# An antibody Fv against an excisionase-family DNA-binding protein

The target was a DNA-binding domain protein of the excisionase family from Rhodomicrobium, possibly a single domain of the full protein.

Target sequence: MAQSTSEEKSPRFKPFFTVNELAARWGMSARHVRREIESGALQAHRFGKSIRIAAESVAIYEATRRT

Starting Fv: VH: QVQLVQSGAEVKKPGASVKVSCKAFGYTSTNYVIHWVRQAPGQGLEWVGWIFLKNGATNYAQKFQGRVTMTRDTSISTAYMELSRLRSDDTAVYYCARNDDKYRLGIALDYWGQGTMVTVSS VL: DIQMTQSPSSVSASVGDRVTIACRASQSIFLYLNWYQQRPGKAPQLLIYAADILQSGVPSRFSGSGSGTDFTLTINSLQPEDFATYYCQQNFGPSLTFGGGTKLEIK

Computed backbone of the complex, before any changes:
Amino acid sequence: MAQSTSEEKSPRFKPFFTVNELAARWGMSARHVRREIESGALQAHRFGKSIRIAAESVAIYEATRRT
Amino acid sequence: QVQLVQSGAEVKKPGASVKVSCKAFGYTSTNYVIHWVRQAPGQGLEWVGWIFLKNGATNYAQKFQGRVTMTRDTSISTAYMELSRLRSDDTAVYYCARNDDKYRLGIALDYWGQGTMVTVSS
Amino acid sequence: DIQMTQSPSSVSASVGDRVTIACRASQSIFLYLNWYQQRPGKAPQLLIYAADILQSGVPSRFSGSGSGTDFTLTINSLQPEDFATYYCQQNFGPSLTFGGGTKLEIK
């Protein structure tokens, strides 16, 4: 039996950023992050009013961009 | 260049709160994050959380959620970390550290304060 | 949280030796792995970021390798100033975690 089944109350952890967390990471405004999502340059998941950006999507974005 | 200077050592009793400051010199932008990292005597490094100076956004390690509050005063380039309901196992050196915004492939902590010893004892 | 496991917890070596230190993540963190050196009584200092990029001013005897879950710090031709504690740290997600540290002691 997997330990995750006996120890956790929720699914396996997968890291996501909020818009504000990613803005902090990049030293940018939240508006900048939203513009990158709206343009399609940054993939995000929408859950009603909430936006979540998978850390994998951030990694892909960062690997292909320069600042 | 950039230098982080922290407030002095603190001795507290269990149940009290402590507020540590971290003042940044040599950088005028608020487009940076201050991380707080602690180290109990003889132990490893433990991330407490971060605050983004620009807008005050925070992220706290789960272990400290509900006991830590991070704030800032951008007019004096200073970040604060307050830890409440102190216990003896909160005895540690508390460091502030800053990421260099030049490292877009990964955020690394390349500037560290000198550390603030917080001792919690009866 | 993403757990970071360092091994060994300590190592004894002589000046001139080659030492490797391992760091394992509980899930893929791509290249988002940093290495720090902490000398006794001092704050940590950044050595390597993005798995294998040396921080400015770090001697070339230090190198990093790995990606995904398995990472290595290598120190070639140890010098007296290299006897310190080394930490890995991930920044793949919005929260950070450190490895438990590896203390490098003089033999």

The site joined a loop bearing Pro15, Phe16 and Phe17, a helix and adjoining loop from Asn20 to Ser29, and a second helix from Ala55 to Arg65. Antibody residues are marked VH or VL, unmarked residues belong to the target, and numbering is sequential along each chain.

Every structure and binding outcome described here was predicted by computation rather than measured. Each mutant was made from, and compared with, the best design up to that point, called the template.

## The VL loops and their VH neighbours

The first mutant combined VL Y32S and VL P94M. VL Tyr32 had rested against Ala59 and hydrogen-bonded to Glu62, while VL Pro94 had nestled against Phe16, Phe17 and Glu21. For this mutant, binding was predicted to be far worse. No reliable pose emerged. Serine was probably too short to reach Glu62, and flexible methionine may have fitted poorly where the compact proline ring sat.

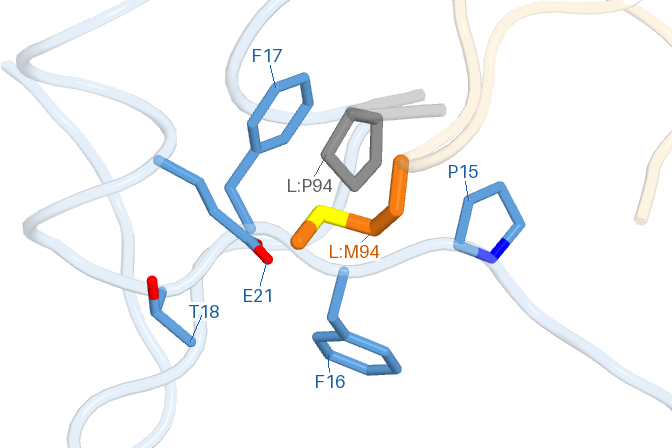
VL P94M overlaid on the template's pose near Phe16, Phe17 and Glu21, with the old side chain gray, the new one orange and target residues blue. These views use one predicted model apiece and draw its polar contacts as dashes; a bond that most other predictions lack is treated as absent in the text.

VL Y32H and VL P94I altered the same positions, alongside VH R104Y at an arginine that had leaned on Glu62. Under these substitutions, the modelled interface became far weaker. The Fv could not be placed with confidence. Histidine kept an aromatic ring but lacked the reach of tyrosine's hydroxyl, and losing the arginine may have removed an attraction to the acidic Glu62.

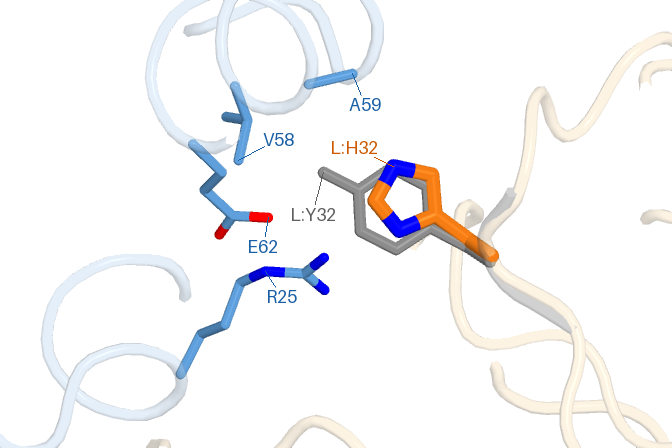
VL Y32H overlaid on the template's pose beside Ala59 and Glu62.

The next mutant joined VL Y32L to VH I107N and VL N91D. VH Ile107 had lain against Arg25, to which VL Asn91 made a backbone hydrogen bond. One would have expected this mutant to bind far more weakly than the template. Its placement was uncertain. Leucine could not hydrogen-bond to Glu62, but that loss could not be separated from the changes beside Arg25.

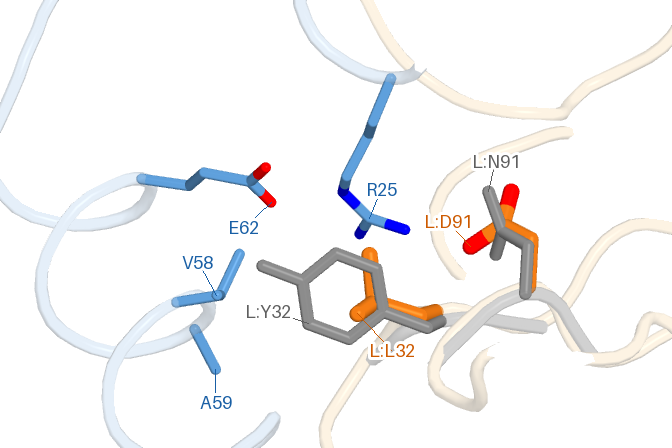
VL Y32L and VL N91D overlaid on the template's pose near Arg25, Ala59 and Glu62.

VL Y32S recurred with VL F30Y and VH N59D. VL Phe30 had packed against Glu56, and VH Asn59 had grazed Glu21. When these substitutions were introduced, the predicted complex was far weaker. It had no dependable geometry. Besides the missing VL Tyr32 ring, repulsion between the new aspartate and Glu21 was a possible cause.

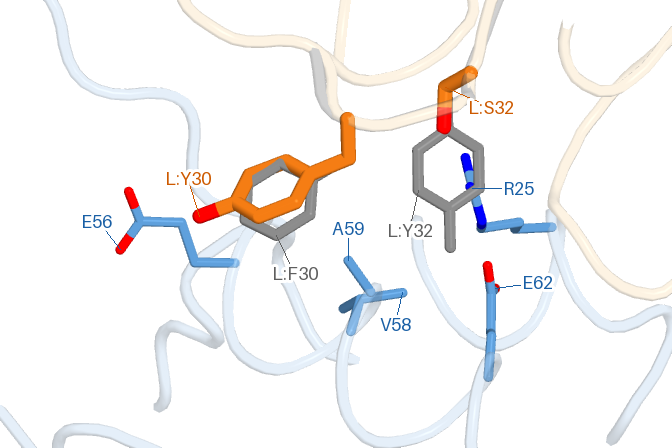
VL Y32S and VL F30Y overlaid on the template's pose near Glu56, Ala59 and Glu62.

VL Y32N was paired with VH L105I, at a leucine that had only brushed Glu62. With both in place, the target was predicted to be engaged far worse than by the template. No pose could be trusted. Since the VH substitution was conservative, suspicion fell on asparagine, which was polar but lacked tyrosine's length and flat surface.

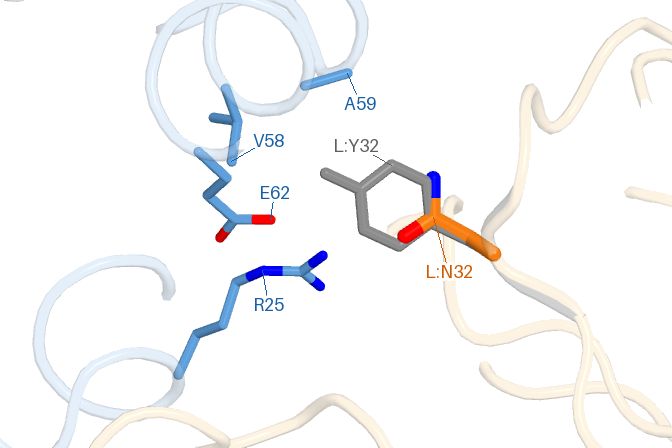
VL Y32N overlaid on the template's pose beside Ala59 and Glu62.

## The VH contacts around Ala24

VH F52K replaced a ring lying over Ala24 and Gly27. It came with VL Q27W, at a glutamine skimming Phe13 and Pro15, and VL P94N, at the proline against Phe16 and Phe17. For this mutant, computed binding was far worse. The pose was unresolved, but putting polar side chains at two packing positions plausibly cost nonpolar contact.

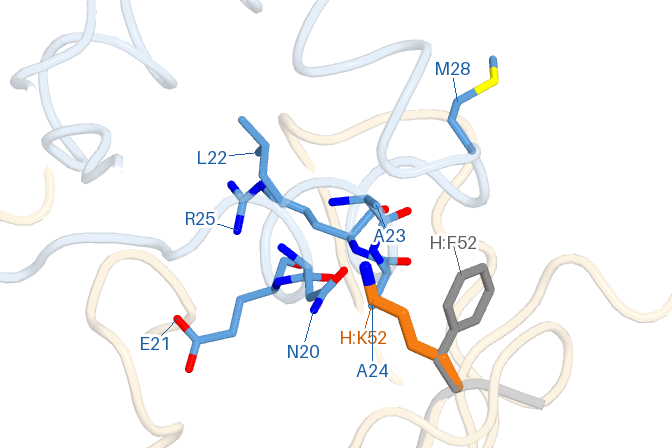
VH F52K overlaid on the template's pose near Ala23, Ala24 and Met28.

VH V33M, N59K and R104Q changed the valine against Ala24, the asparagine near Glu21 and the arginine against Glu62. Under this combination, the predicted interface became far weaker. No credible pose was available to explain why. Methionine may have crowded Ala24, and glutamine gave up a positive charge near Glu62.

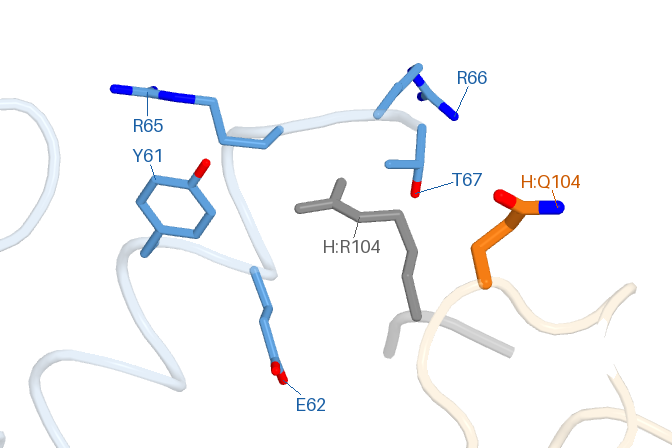
VH R104Q overlaid on the template's pose near Glu62, Arg65 and Arg66.

VH W50K removed an indole that had covered Glu21 and Ala24, while VL F30M and VL Y32L removed the rings against Glu56 and Ala59. One would have expected far weaker binding than the template's. The model found no convincing arrangement, perhaps because the three replacements could not reproduce broad, rigid aromatic surfaces.

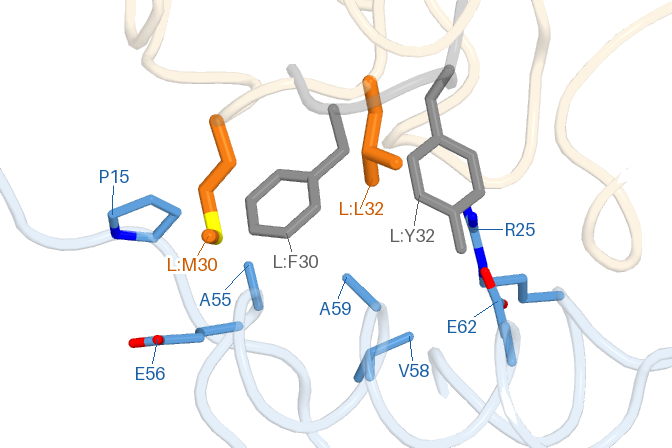
VL Y32L and VL F30M near Glu56, Ala59 and Glu62.

VH F52Y added a hydroxyl to the ring over Ala24 and Gly27, and VH D101G removed an aspartate with no lasting target contact. When the pair was introduced, the predicted complex was tighter, and this mutant became the template. VH Tyr52 kept the old packing, extended it to Ala23 and hydrogen-bonded to the Met28 backbone. Elsewhere, VH Asn59 gained a hydrogen bond to Glu21, and VH Leu105 met Arg66. The hydroxyl probably anchored the ring to the target loop, although the glycine might also have helped by reshaping CDR-H3.

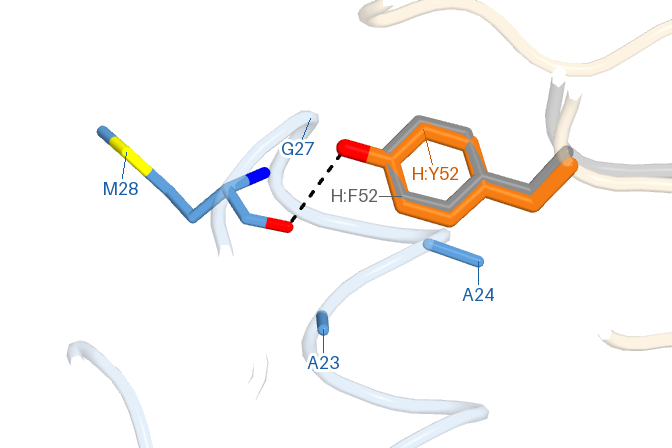
VH F52Y with Ala23, Ala24, Gly27 and Met28.

## CDR-H3 and the surrounding aromatic residues

VH R104K, L105Y and I107V all lay in CDR-H3. In the new template, VH Arg104 grazed Glu62, VH Leu105 rested on Arg66, and VH Ile107 had no consistent contact. With these substitutions in place, the target was predicted to be engaged better, and all three were carried forward. VH Lys104 only brushed Thr67, VH Tyr105 only brushed Glu62, and VH Val107 had no steady partner. These contacts did not explain the gain.

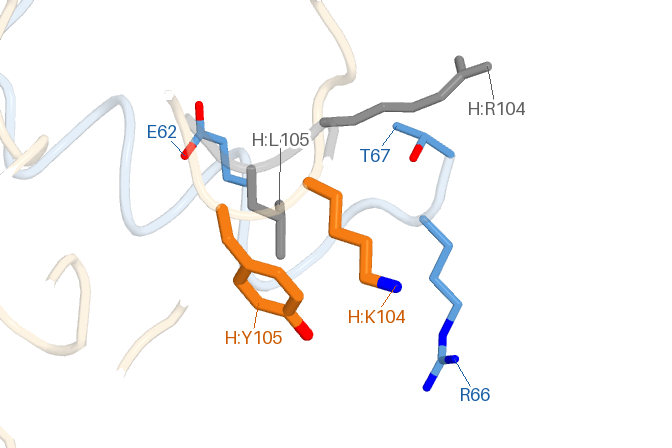
VH R104K and VH L105Y near Glu62, Arg66 and Thr67.

VH Y52F removed the hydroxyl from a tyrosine that now hydrogen-bonded to the backbones of both Gly27 and Met28. It came with VH K104R, near Thr67, and VL Y32S, at the tyrosine bonded to Glu62. For this mutant, predicted binding was far worse. VH Phe52 held only Ala24, VL Ser32 scarcely reached Ala59, VH Arg104 skimmed Glu62, and VH Lys54 lost Ser29. VH Val107 gained contact with Arg25, while Arg66 acquired a salt bridge from VL Asp52 and packing from VL Ile53. These additions apparently could not make up for the two tyrosines.

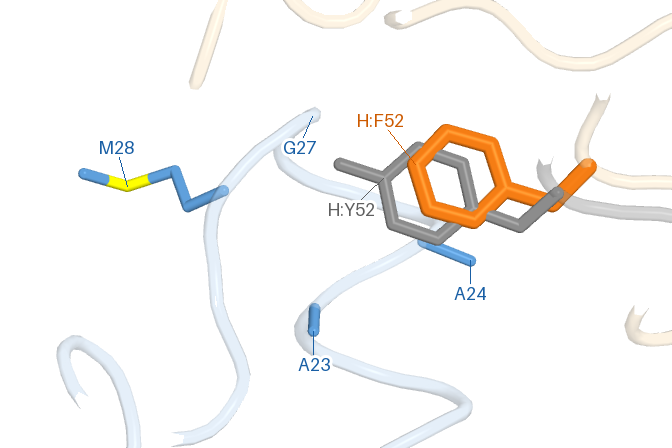
VH Y52F with Ala23, Ala24, Gly27 and Met28.

VH Y52F was then combined with VH Y105A, at the ring lightly touching Glu62, and VL S95P, at a serine without steady target contact. Under these substitutions, the modelled interface became far weaker. No pose was well supported. The lost hydrogen bonds to the target backbone may have mattered, as may a second proline constraining CDR-L3 beside VL Pro94.

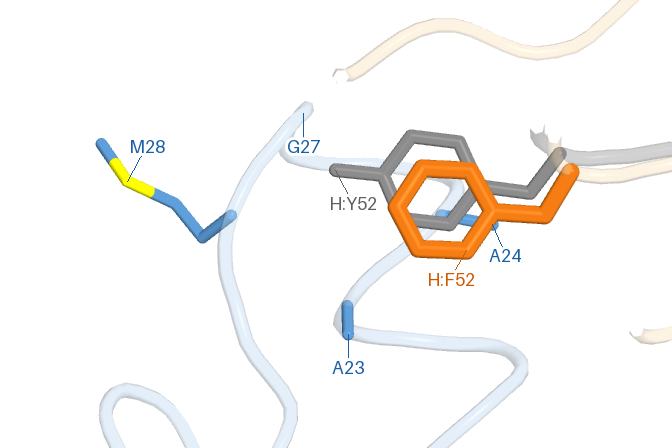
VH Y52F overlaid on the template's pose near Ala24, Gly27 and Met28.

## CDR-L3 and the target's second helix

VL F92I replaced a ring packed against Pro15, Ala55 and Glu56. VL G93L enlarged a glycine in glancing contact with Pro15, Phe17, Arg25 and Ala55, and VH Y103W changed a tyrosine with no regular partner. One would have expected this mutant to bind far more weakly than the template. VH Trp103 reached Trp26 and VL Leu93 met Pro15, but VL Ile92 only grazed Phe17, Arg25 and Ala55, and VL Pro94 lost Phe16. Moving bulk from one position to the next probably unseated CDR-L3.

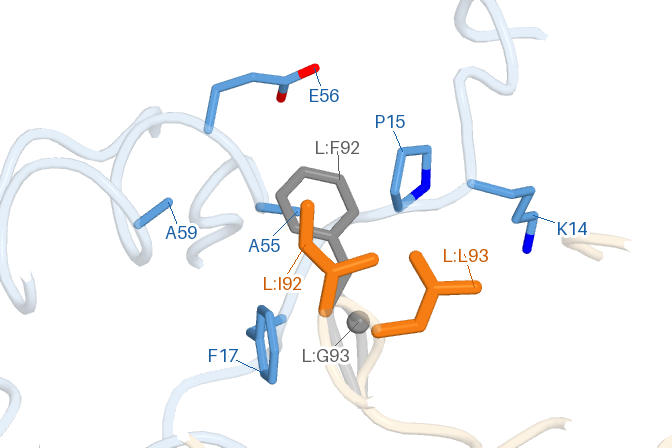
VL F92I and VL G93L near Pro15, Phe17, Ala55 and Glu56.

VH Y103R replaced the same unengaged tyrosine, together with VH K104R near Thr67 and VL N91D at the backbone contact with Arg25. When these were introduced, the computed complex was tighter, and the mutant became the template. VH Arg103 made no steady contact, VH Arg104 brushed Glu62 and Arg65, and VL Asp91 kept the backbone hydrogen bond. Nearby, VH Tyr105 settled onto Glu62 and Ala63, and VH Gly106 formed a backbone hydrogen bond to Glu62.

CDR-H3 may have seated better, and the aspartate may have complemented the charge of Arg25. No single substitution could be credited, however, and both VL N91D and VH K104R had also appeared in mutants predicted to be far weaker, each lacking VL Tyr32.

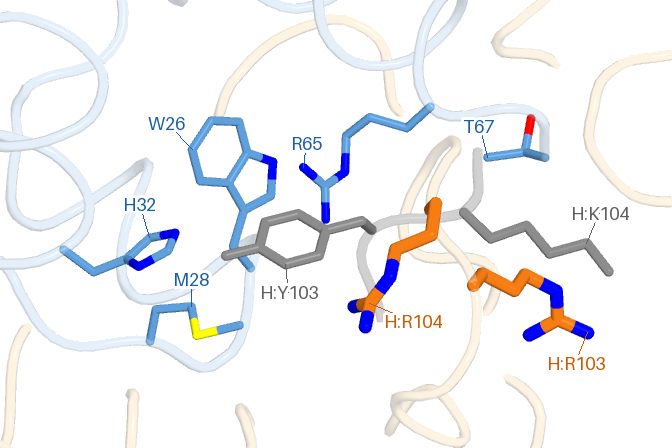
VH K104R and VH Y103R with Trp26, Met28, His32, Arg65 and Thr67.

VH Y105A, VL F30G and VL Y32S removed three rings that lay along the second helix. VH Tyr105 had covered Glu62 and Ala63, VL Phe30 had covered Glu56 and Ala59, and VL Tyr32 had held Ala59 and Glu62. With the small residues in place, the target was predicted to be engaged far worse than by the template. No reliable pose remained, probably because so much of the surface facing that helix was gone.

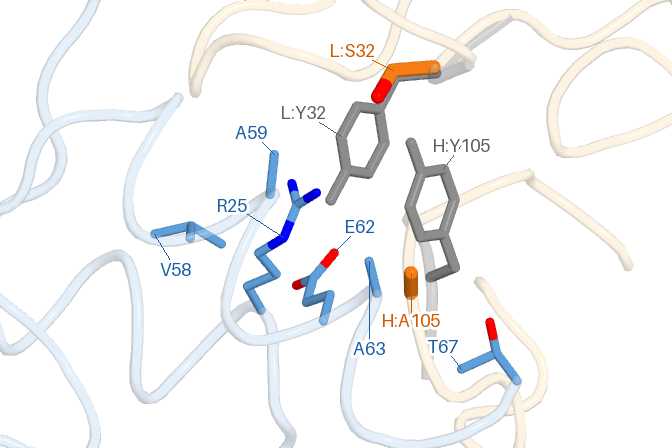
VH Y105A and VL Y32S overlaid on the template's pose near Ala59, Glu62 and Ala63.

VH N59H replaced the asparagine hydrogen-bonded to Glu21. VL F92G removed the ring against Pro15, Ala55 and Glu56, and VL P94V replaced the proline against Phe16, Phe17 and Glu21. For this mutant, predicted binding was worse. VH His59 merely skimmed Glu21, VL Gly92 made only faint contacts, and VL Val94 kept Phe17 and Glu21 but lost Phe16. The missing hydrogen bond and thinner packing probably shared the blame.

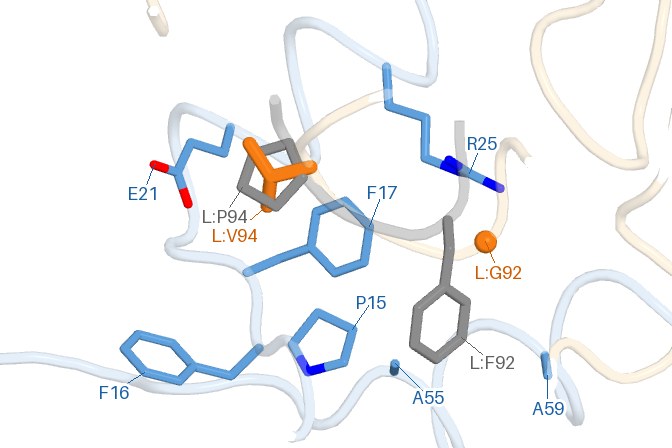
VL P94V and VL F92G near Pro15, Phe16, Phe17 and Ala55.

## The interface as a whole

The best design was the template that emerged from VH Y103R, VH K104R and VL N91D. Relative to the start, it carried VH F52Y, D101G, Y103R, L105Y and I107V, plus VL N91D, with VH position 104 back at arginine. It was predicted to bind far better than the starting Fv, through a confidently modelled interface.

Final Fv: VH: QVQLVQSGAEVKKPGASVKVSCKAFGYTSTNYVIHWVRQAPGQGLEWVGWIYLKNGATNYAQKFQGRVTMTRDTSISTAYMELSRLRSDDTAVYYCARNDGKRRYGVALDYWGQGTMVTVSS VL: DIQMTQSPSSVSASVGDRVTIACRASQSIFLYLNWYQQRPGKAPQLLIYAADILQSGVPSRFSGSGSGTDFTLTINSLQPEDFATYYCQQDFGPSLTFGGGTKLEIK

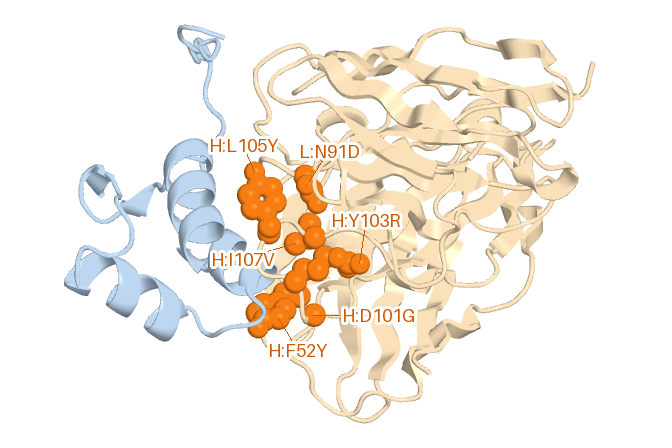
The final complex, with the target pale blue, the Fv pale orange and side chains that differ from the start as orange spheres.

The predictions favored aromatic rings laid over the target's helical alanines, with hydrogen bonds at their edges. Around Ala24, this meant VH Trp50, a compact VH Val33, and VH Tyr52 bonded to the Gly27 and Met28 backbones, with VH Asn59 pairing with Glu21. Along the second helix, it meant VL Phe30, VL Tyr32 and VH Tyr105, with Glu62 held by VL Tyr32 and the VH Gly106 backbone. The loop from Pro15 to Phe17 was best matched by an aromatic VL Phe92, a minimal VL Gly93 and a rigid VL Pro94, while VH Val107 and VL Asp91 met Arg25.

The predictions disfavored every mutant that replaced VL Tyr32, VL Phe92 or VL Pro94, or stripped the ring or hydroxyl from VH position 52. Because substitutions always came in groups, these preferences remained inferences. On that evidence, the changes to avoid were shrinking the interface rings, exchanging them for flexible or charged side chains, and crowding CDR-L3.